The target is a bacterial DUF5659 domain-containing protein, and the sequence shown may be one domain of it. Its binding site combines a helical face (L14, P15, W70, I73, R74, K77, S78, I80, Y81, G82), strand residues (K32, G36, K37, S38, F40) and loop residues (S12, P34, D35, G83). Greasy and aromatic surface therefore lies beside several positive charges.

Target sequence: MRKDVTSLFETSSLPLAGAIICSGISLDSVVKNPDGKSVFIFDRSNNPGLDQVIQDFWKKSLRTEPNAFWEAIRFLKSRIYGG

The binder was an antibody Fv. Its residues carry the prefix H: or L: and are numbered sequentially along each chain; residues without a prefix belong to the target. Every structure and every binding effect described here was inferred by computation, not observed in an experiment.

Starting binder, heavy then light chain: VH: QVQLVQSGAEVKKPGSSVKVSCKASGGSVSIGPVSWVRQAPGQGLEWMGWIFSIFGLKNYAQKFQGRVIITADESSNTAYMELNSLKSEDTAVYYCAKDELTEEELFSTDPAPKSQIWGQGTMVTVSS VL: DIVLTQTPLSLPVSLGDQASISCRSSQSPLDLDGFSYIHWYLQKPGQSPKLLIYKVSNRASGVPDRFSGSGSGTDFTLKISRVEAEDLGVYFCSQTINGPTITFGAGTKLELK

Folding the sequences together gives this model.
Amino acid sequence: MRKDVTSLFETSSLPLAGAIICSGISLDSVVKNPDGKSVFIFDRSNNPGLDQVIQDFWKKSLRTEPNAFWEAIRFLKSRIYGG
Amino acid sequence: QVQLVQSGAEVKKPGSSVKVSCKASGGSVSIGPVSWVRQAPGQGLEWMGWIFSIFGLKNYAQKFQGRVIITADESSNTAYMELNSLKSEDTAVYYCAKDELTEEELFSTDPAPKSQIWGQGTMVTVSS
Amino acid sequence: DIVLTQTPLSLPVSLGDQASISCRSSQSPLDLDGFSYIHWYLQKPGQSPKLLIYKVSNRASGVPDRFSGSGSGTDFTLKISRVEAEDLGVYFCSQTINGPTITFGAGTKLELK
């Protein structure tokens, strides 16, 4: 079944992607832009809270547990460097 | 300016081990990947593995799995490569190479090496 | 796995010549998942290797604009528009393979006629 492209959220921001993961939203995929930057993909269709997390992150009102955030960052880095 | 200084040349017997050090100055060994590459006399380059210690990441080339251990010690600002069960085919110059990352690049999603510093190389000779 | 074939293995030149070095990969970076790219290194006589070009065509910091990289699919080229004495040495292409694995070509020696 083909995913609805409008349901996908893309970001190359490591802090934002880490915060999304810490909020209980699983990474859907990692893709490569034509310029070679890694982009993290999250699926809204199974994650109705995604837009609220994004908004809270930019409003600086999102709270996360520090060790969980660091582990999310390490996980994302491992996907970039092939871990 | 970042510099990498490696430990001196070593002569080893088959079956023994070698541990080569790579001391960074002018920058942290933990900020950016440190790779290990070797070059046998008159031969090309062969990648062995890398460590990106601030994130706790390391990987080894399949050929060296089980024989190579790559570590970093932040307190001495030094990376290490240990190769066990040495054979005469392991005679080579061993290089460390470090990606130079800015603070912004540290959290970039672009893993490409844009700037690298290489150590001077360490000759390891394995002879019976 | 991935084999990089460089041609020529030796390239005699005069200073001021243009030089062109080819690298052919047994598997396109575009056909590999994750982070697979072609890079170029120069090793001058008696020195450690130095990164010249990353991700096919991007010059590394401090690399003169007389160096250019190009290519797509399985075929990649390094060009030097005007060879200078400091450019002599061995050029290696490399291909990153799923992050932790890097393959090097056998090298091309750029030397004076």

At the start, H:W50, H:F52 and H:P33 packed against Y81, while H:F55 covered W70, R74 and K77. In CDR-H3, H:T109 bonded to S38 and H:D110 lay against K37. The light chain mostly met the strand side. This was the first baseline; each round tested mutations on the best design so far.

Round 1 combined H:I54L, H:L106F, H:F107W and L:D33N. H:I54 had only grazed W70, H:L106 gave a backbone hydrogen bond to K77, H:F107 packed on L14, and L:D33 had no steady contact. Scoring the set suggested better binding to the target, so it became the baseline. H:L54 now packed on W70, and H:W107 reached P15 and I73 as well as L14. H:F106 kept its backbone bond. The larger indole of tryptophan probably covered more greasy surface, though the four mutations were not separated.

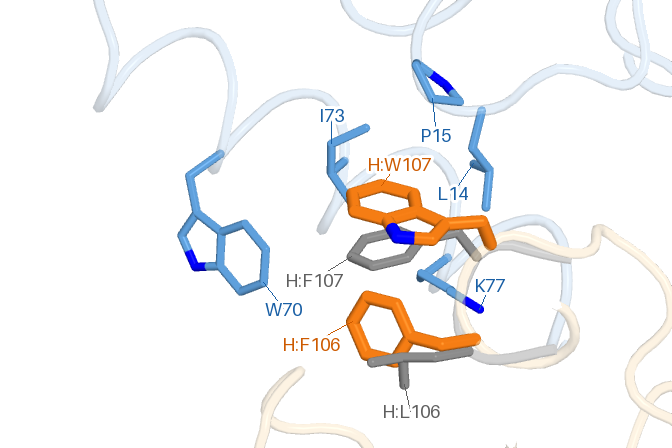
Close-up of H:L106F and H:F107W, with old side chains in gray, new ones in orange and target residues in blue, including L14, I73 and K77. Here and below, any dashes link polar atoms that lie close in one sampled model; a bond that most other predictions lack is treated as absent in the text.

Round 2 combined H:L54G, H:S108R and L:N33Y. H:L54 packed on W70 and gave a backbone hydrogen bond to R74; H:S108 sat near L14, K77 and I80, and L:N33 near K32, both with only marginal contact. This CDR-H2, CDR-H3 and CDR-L1 set was predicted to weaken binding greatly, and the baseline stood. The model could not place the variant reliably, so its new contacts are unknown. Glycine has no side chain with which to cover W70, which may have contributed.

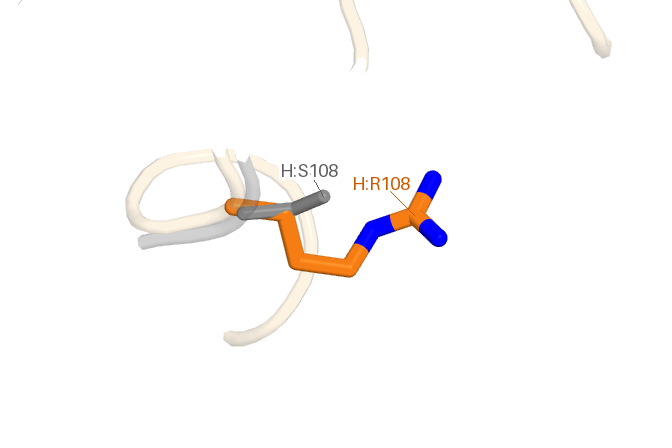
Close-up of H:S108R, with no target residue close enough to be drawn.

Round 3 paired H:L57M with H:F106I. H:L57 packed on S78 and Y81, and H:F106 supplied its backbone bond to K77. After these mutations, the predicted affinity for the target was lower, and the baseline was kept. H:M57 actually added packing on K77, and H:I106 preserved the backbone bond. However, H:L54 lost its backbone bond to R74 and H:F55 its packing there. Those losses may explain the result, but neither mutation can be blamed alone.

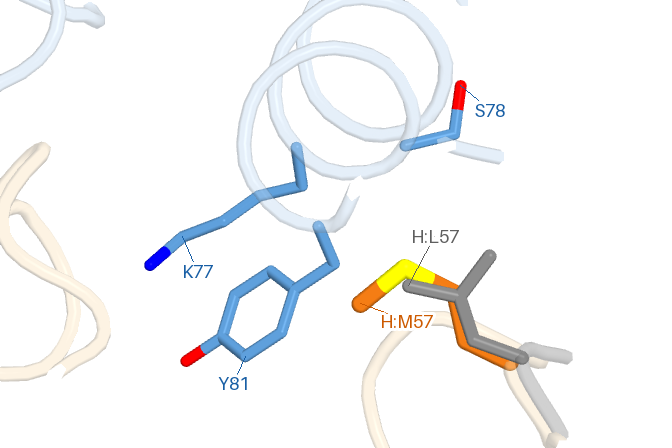
Close-up of H:L57M with target residues K77, S78 and Y81.

Round 4 brought together H:F106Y, H:D110W and L:G99S. H:F106 held K77 through its backbone, H:D110 packed on G36 and K37, and L:G99 lay at the edge of Y81. The short version for this trio: likely much worse binding, with the baseline unchanged. No dependable pose emerged to show what replaced the old contacts. One plausible factor is that tryptophan lacks the negative charge that aspartate placed beside the positive K37.

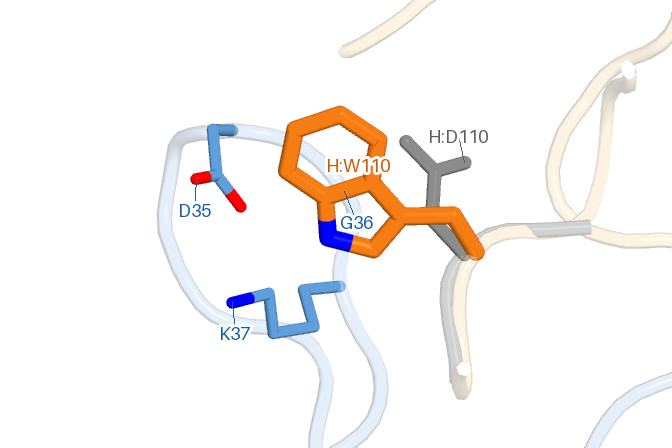
Close-up of H:D110W with target residues D35, G36 and K37.

Round 5 paired H:L54Q with H:W107V. H:L54 covered W70 and made a backbone bond to R74, while H:W107 packed on L14, P15 and I73. The pair is worth a look, because it was predicted to impair binding severely; the baseline stayed. The placement was again too uncertain to read contacts from. Valine is far smaller than tryptophan and probably could not cover the same greasy patch, although the glutamine may also have hurt.

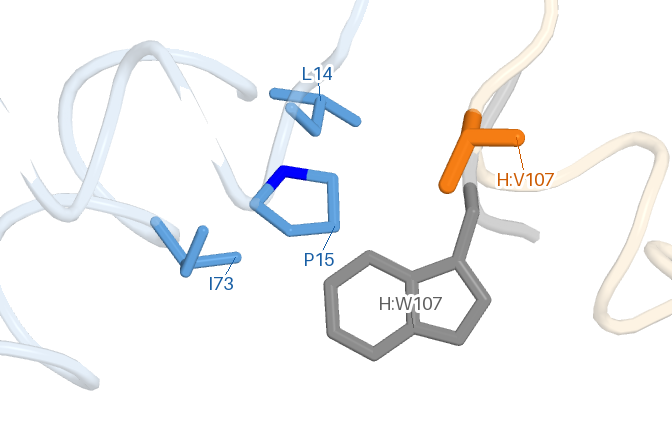
Close-up of H:W107V, with the variant laid onto the earlier design's pose, near L14, P15 and I73.

Round 6 paired H:G56D with L:Y37G. H:G56 only skirted R74, whereas L:Y37 packed on G36 and used its side chain to hydrogen-bond that residue's backbone. Scoring the pair suggested better binding to the target, and both mutations entered the baseline. H:D56 formed a salt bridge with R74, while L:G37 touched nothing steadily. Pairing opposite charges probably helped enough to outweigh the lost tyrosine contacts, but the two changes were not tested apart.

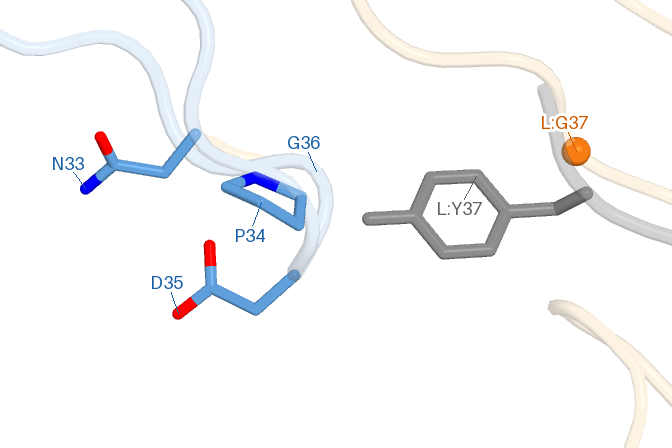
Close-up of L:Y37G with target residues N33, P34, D35 and G36.

Round 7 combined H:F55L, H:F106Y, L:F35M and L:P100F. H:F55 packed on W70, R74 and K77; H:F106 bonded to K77 through its backbone; L:F35 packed on G36; and L:P100 came only marginally near Y81. This four-part set was predicted to weaken binding greatly, so the baseline remained. The new arrangement could not be modelled with confidence. Leucine lacks the aromatic ring of H:F55, a possible cause among four.

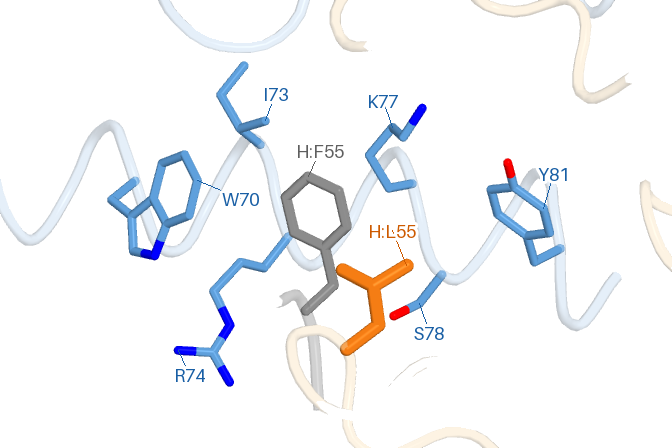
Close-up of H:F55L with target residues including W70, R74 and K77.

Round 8 paired H:F55H with L:F35I. The old phenylalanines packed on W70, R74 and K77 from the heavy chain, and on G36 from the light chain. After these mutations, the predicted affinity for the target was much lower, and the baseline held. H:H55 kept W70 and K77 but lost R74; L:I35 merely approached P34. A new side-chain bond from L:S36 to the backbone of P34 did not compensate. Histidine is more polar than phenylalanine, which may suit this greasy contact less well.

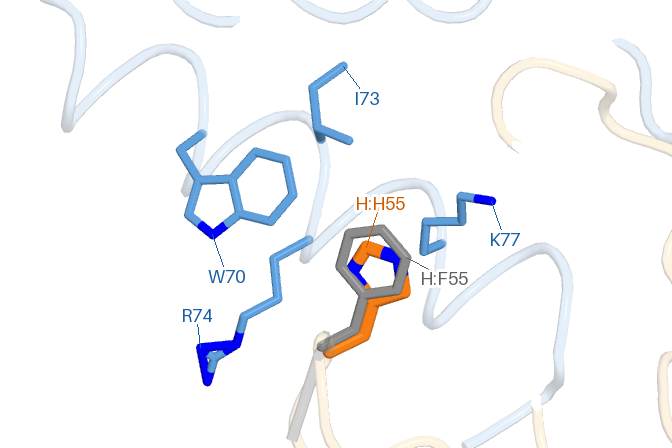
Close-up of H:F55H with target residues W70, I73, R74 and K77.

Round 9 combined H:F106L, L:G34V, L:F35Y and L:P100R. H:F106 gave its backbone bond to K77, L:F35 packed on G36, and L:G34 and L:P100 had only fringe contact with K32 and Y81. The short version for this set: likely no real change, so the baseline was retained. H:L106 kept the backbone bond, L:Y35 still packed on G36, and L:R100 reached G82. Tyrosine keeps an aromatic ring at position 35, which may be why the swap was tolerated in this company.

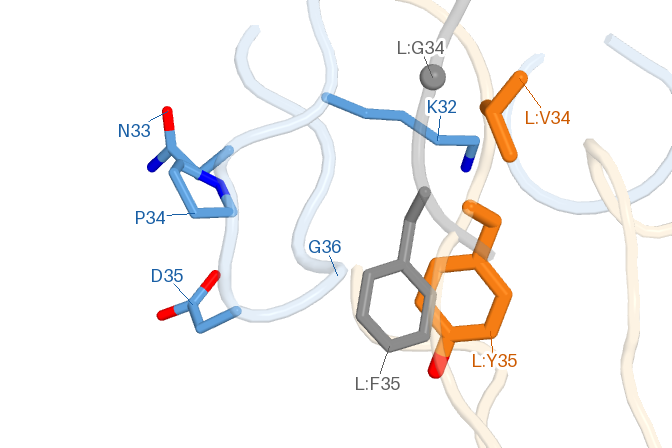
Close-up of L:G34V and L:F35Y with target residues including K32, P34 and G36.

Round 10 combined H:T109A, H:D110H and L:N98F. H:T109 packed on S12, S38, F40 and I80, shared a backbone-to-backbone bond with S38, and added a side-chain bond to that residue's backbone. H:D110 and L:N98 packed on K37 and K32. The set is worth a look, because it was predicted to impair binding severely; the baseline stayed. H:A109 kept the backbone pairing but lost the side-chain bond and S12. H:H110 still met K37 and gained a bond to the backbone of D35, while L:F98 only skimmed Y81, G82 and G83. Alanine has no hydroxyl to replace threonine's, a likely part of the loss.

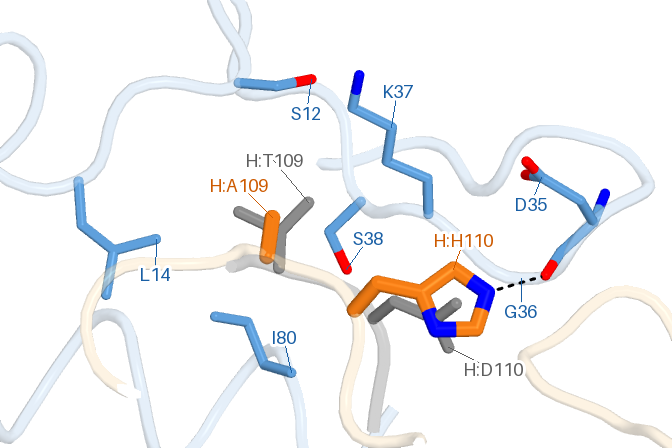
Close-up of H:T109A and H:D110H with target residues including S12, K37, S38 and I80.

Round 11 combined H:F52D, H:F55L, H:E105K and L:G99T. H:F52 packed on Y81 and H:F55 on W70, R74 and K77; H:E105 and L:G99 were peripheral, near K77 and Y81. Scoring the set suggested poorer binding to the target, and the baseline was kept. H:D52 lost Y81, and H:L55 reached Y81 but gave up W70. L:T99 and H:F106 gained packing, evidently not enough. A small charged aspartate is a poor substitute for an aromatic ring against Y81, which may account for part of the drop.

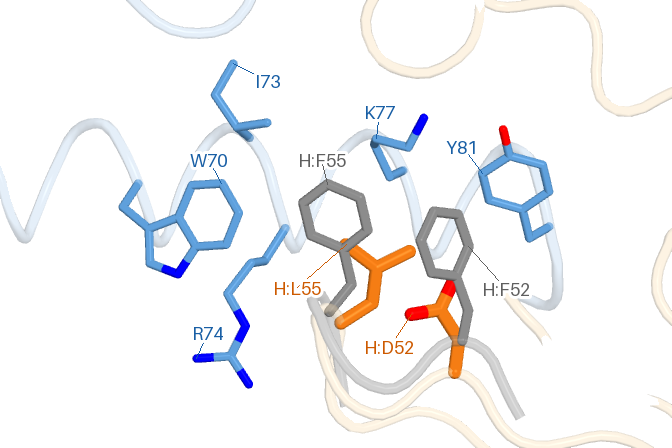
Close-up of H:F52D and H:F55L with target residues including W70, R74, K77 and Y81.

Round 12 combined H:K58T, H:L101M, H:E105D and L:G37M. H:K58 and L:G37 had no steady contact, while H:L101 and H:E105 sat only at the margins of Y81 and K77. This mostly peripheral set was predicted to strengthen binding, and it became the baseline. Yet little changed at the surface: H:M101 and H:D105 stayed marginal, L:M37 came near G36, and H:T58 touched nothing. The contacts do not explain the gain.

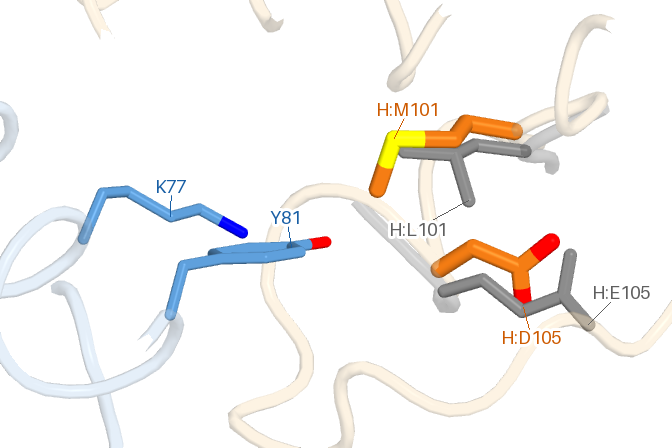
Close-up of H:L101M and H:E105D with target residues K77 and Y81.

Round 13 combined H:W50Y, H:F52I, H:L57D and H:D110V. H:W50 and H:F52 packed on Y81, H:L57 on S78, and H:D110 on K37. After these mutations, the predicted affinity for the target was much lower, and the baseline stood. The model offered no trustworthy placement. The swaps at positions 50 and 52 reduced the aromatic bulk available to Y81, one likely contributor among four changes.

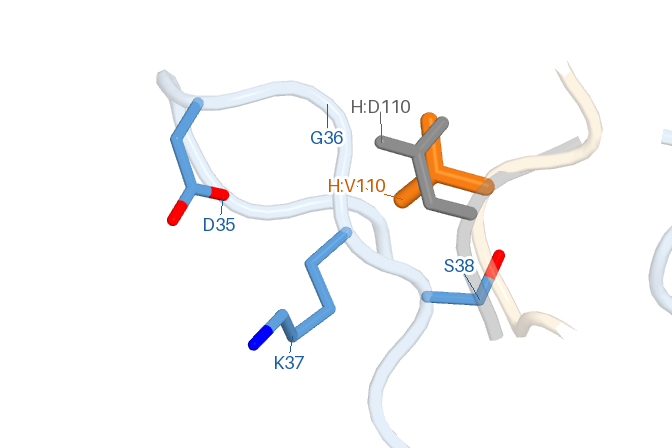
Close-up of H:D110V with target residues D35, G36, K37 and S38.

Round 14 paired H:D110V with H:P111Y. H:D110 packed on K37, and H:P111 on I80 and Y81. The short version for this pair: likely much worse binding, with no change to the baseline. H:V110 shifted to G36, and H:Y111 kept Y81 but lost I80. Elsewhere, L:K55 lost its side-chain bond to the backbone of D35. Valine cannot offer K37 a negative charge, which may matter, though H:P111Y clouds the comparison.

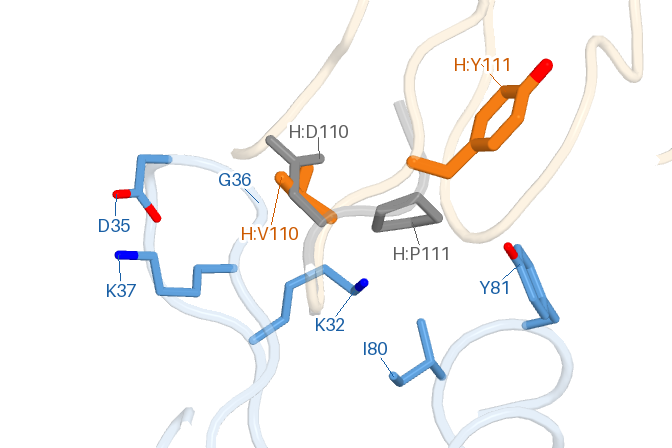
Close-up of H:D110V and H:P111Y with target residues including G36, K37, I80 and Y81.

Round 15 combined L:G34N, L:T101P and L:I102T. None of the three original residues had a steady target contact. The set is worth a look, because it was predicted to improve binding, and it became the baseline. The new residues did not touch the target steadily either. Instead, H:L57 regained packing on Y81, and L:N98 moved its packing from K32 to Y81, while H:P33 lost its own. Any benefit was presumably indirect; the contacts alone do not settle it.

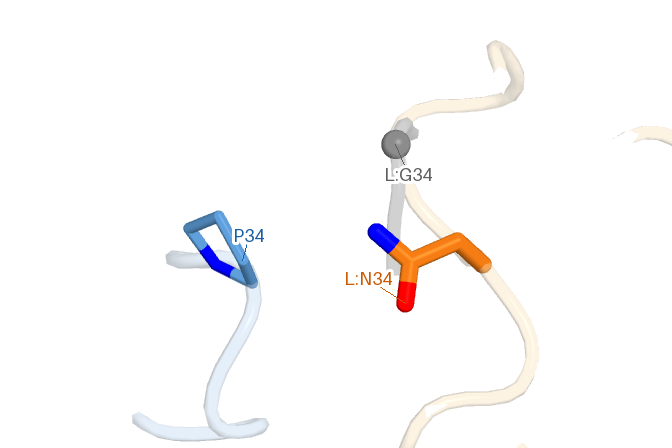
Close-up of L:G34N, with the old binder laid onto the new pose, near target residue P34.

Round 16 paired H:F106L with H:W107Y. H:F106 packed on W70 and held K77 through its backbone; H:W107 packed on L14, P15 and I73. Scoring the pair suggested much poorer binding to the target, so the baseline stayed. H:L106 kept the backbone bond but lost W70, and H:Y107 retained only P15. Tyrosine is smaller and more polar than tryptophan, a likely handicap on this greasy patch.

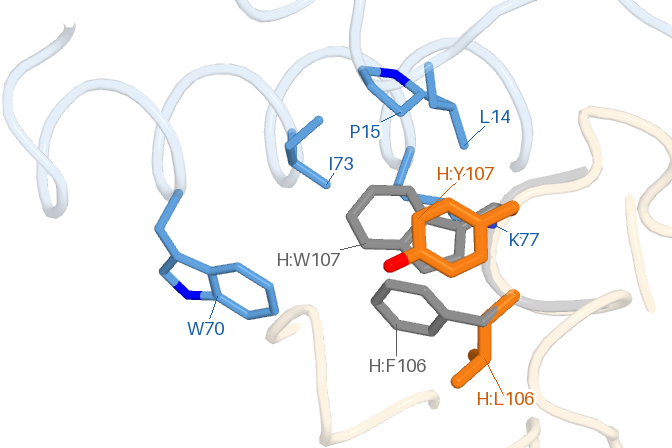
Close-up of H:F106L and H:W107Y with target residues including L14, P15, W70 and I73.

Round 17 combined H:P33D, H:F52V, H:F55W and L:L32D. H:P33 lay at the edge of Y81, H:F52 packed on it, H:F55 covered W70, R74 and K77, and L:L32 touched nothing steadily. This set was predicted to weaken binding greatly, and the baseline was kept. H:W55 spread further, onto S78 and Y81, but H:D33 and H:V52 made no steady contact. Losing the aromatic ring of H:F52 beside Y81 may have cost more than the larger H:W55 returned.

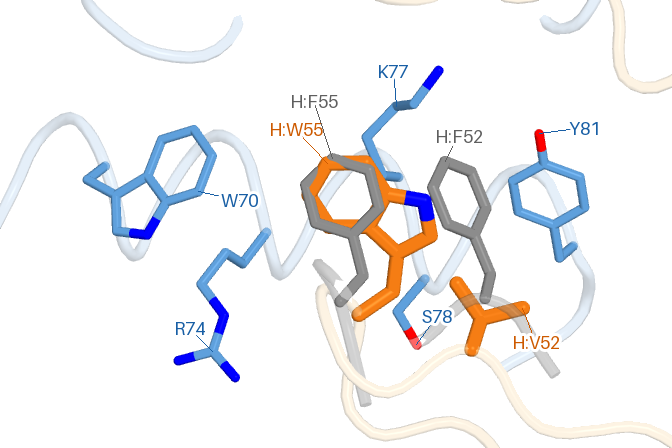
Close-up of H:F52V and H:F55W with target residues including W70, R74, K77 and Y81.

The best design overall was the one from round 15, predicted to bind far better than the starting antibody.

Final binder, heavy then light chain: VH: QVQLVQSGAEVKKPGSSVKVSCKASGGSVSIGPVSWVRQAPGQGLEWMGWIFSLFDLTNYAQKFQGRVIITADESSNTAYMELNSLKSEDTAVYYCAKDEMTEEDFWSTDPAPKSQIWGQGTMVTVSS VL: DIVLTQTPLSLPVSLGDQASISCRSSQSPLDLNNFSMIHWYLQKPGQSPKLLIYKVSNRASGVPDRFSGSGSGTDFTLKISRVEAEDLGVYFCSQTINGPPTTFGAGTKLELK

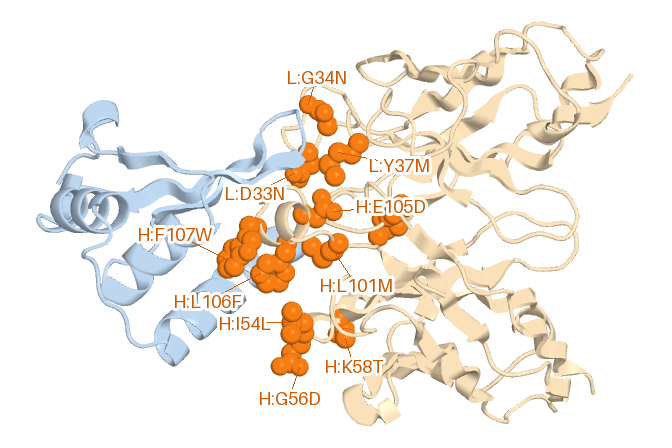
The whole final complex, with the target in pale blue, the binder in pale orange, and side chains that differ from the start shown as orange spheres.

The predictions favor a binder that meets this target's helical face with greasy and aromatic side chains. H:W50 and H:F52 suit Y81, H:L54 suits W70, and H:F55 spans W70, R74 and K77. H:W107 should stay large to cover L14, P15 and I73; both smaller replacements came in sets that fared much worse. H:L57 is best kept greasy, since methionine and aspartate each appeared in losing sets. Among these residues, a negative charge at H:56 can pair with R74.

On the strand side, the predictions favor threonine at H:109, for its bonds to S38, and aspartate at H:110, beside K37. Tryptophan, histidine and valine at H:110 all came in much poorer sets. H:106 matters partly through its backbone, so leucine was tolerated in one set but not in another. L:35 seems to want an aromatic ring.

What to avoid is shrinking the aromatic residues, placing charge against Y81, or removing the charge near K37. Most mutations were tested in groups, so these are leads rather than proven single effects, and the gains from residues away from the surface remain unexplained.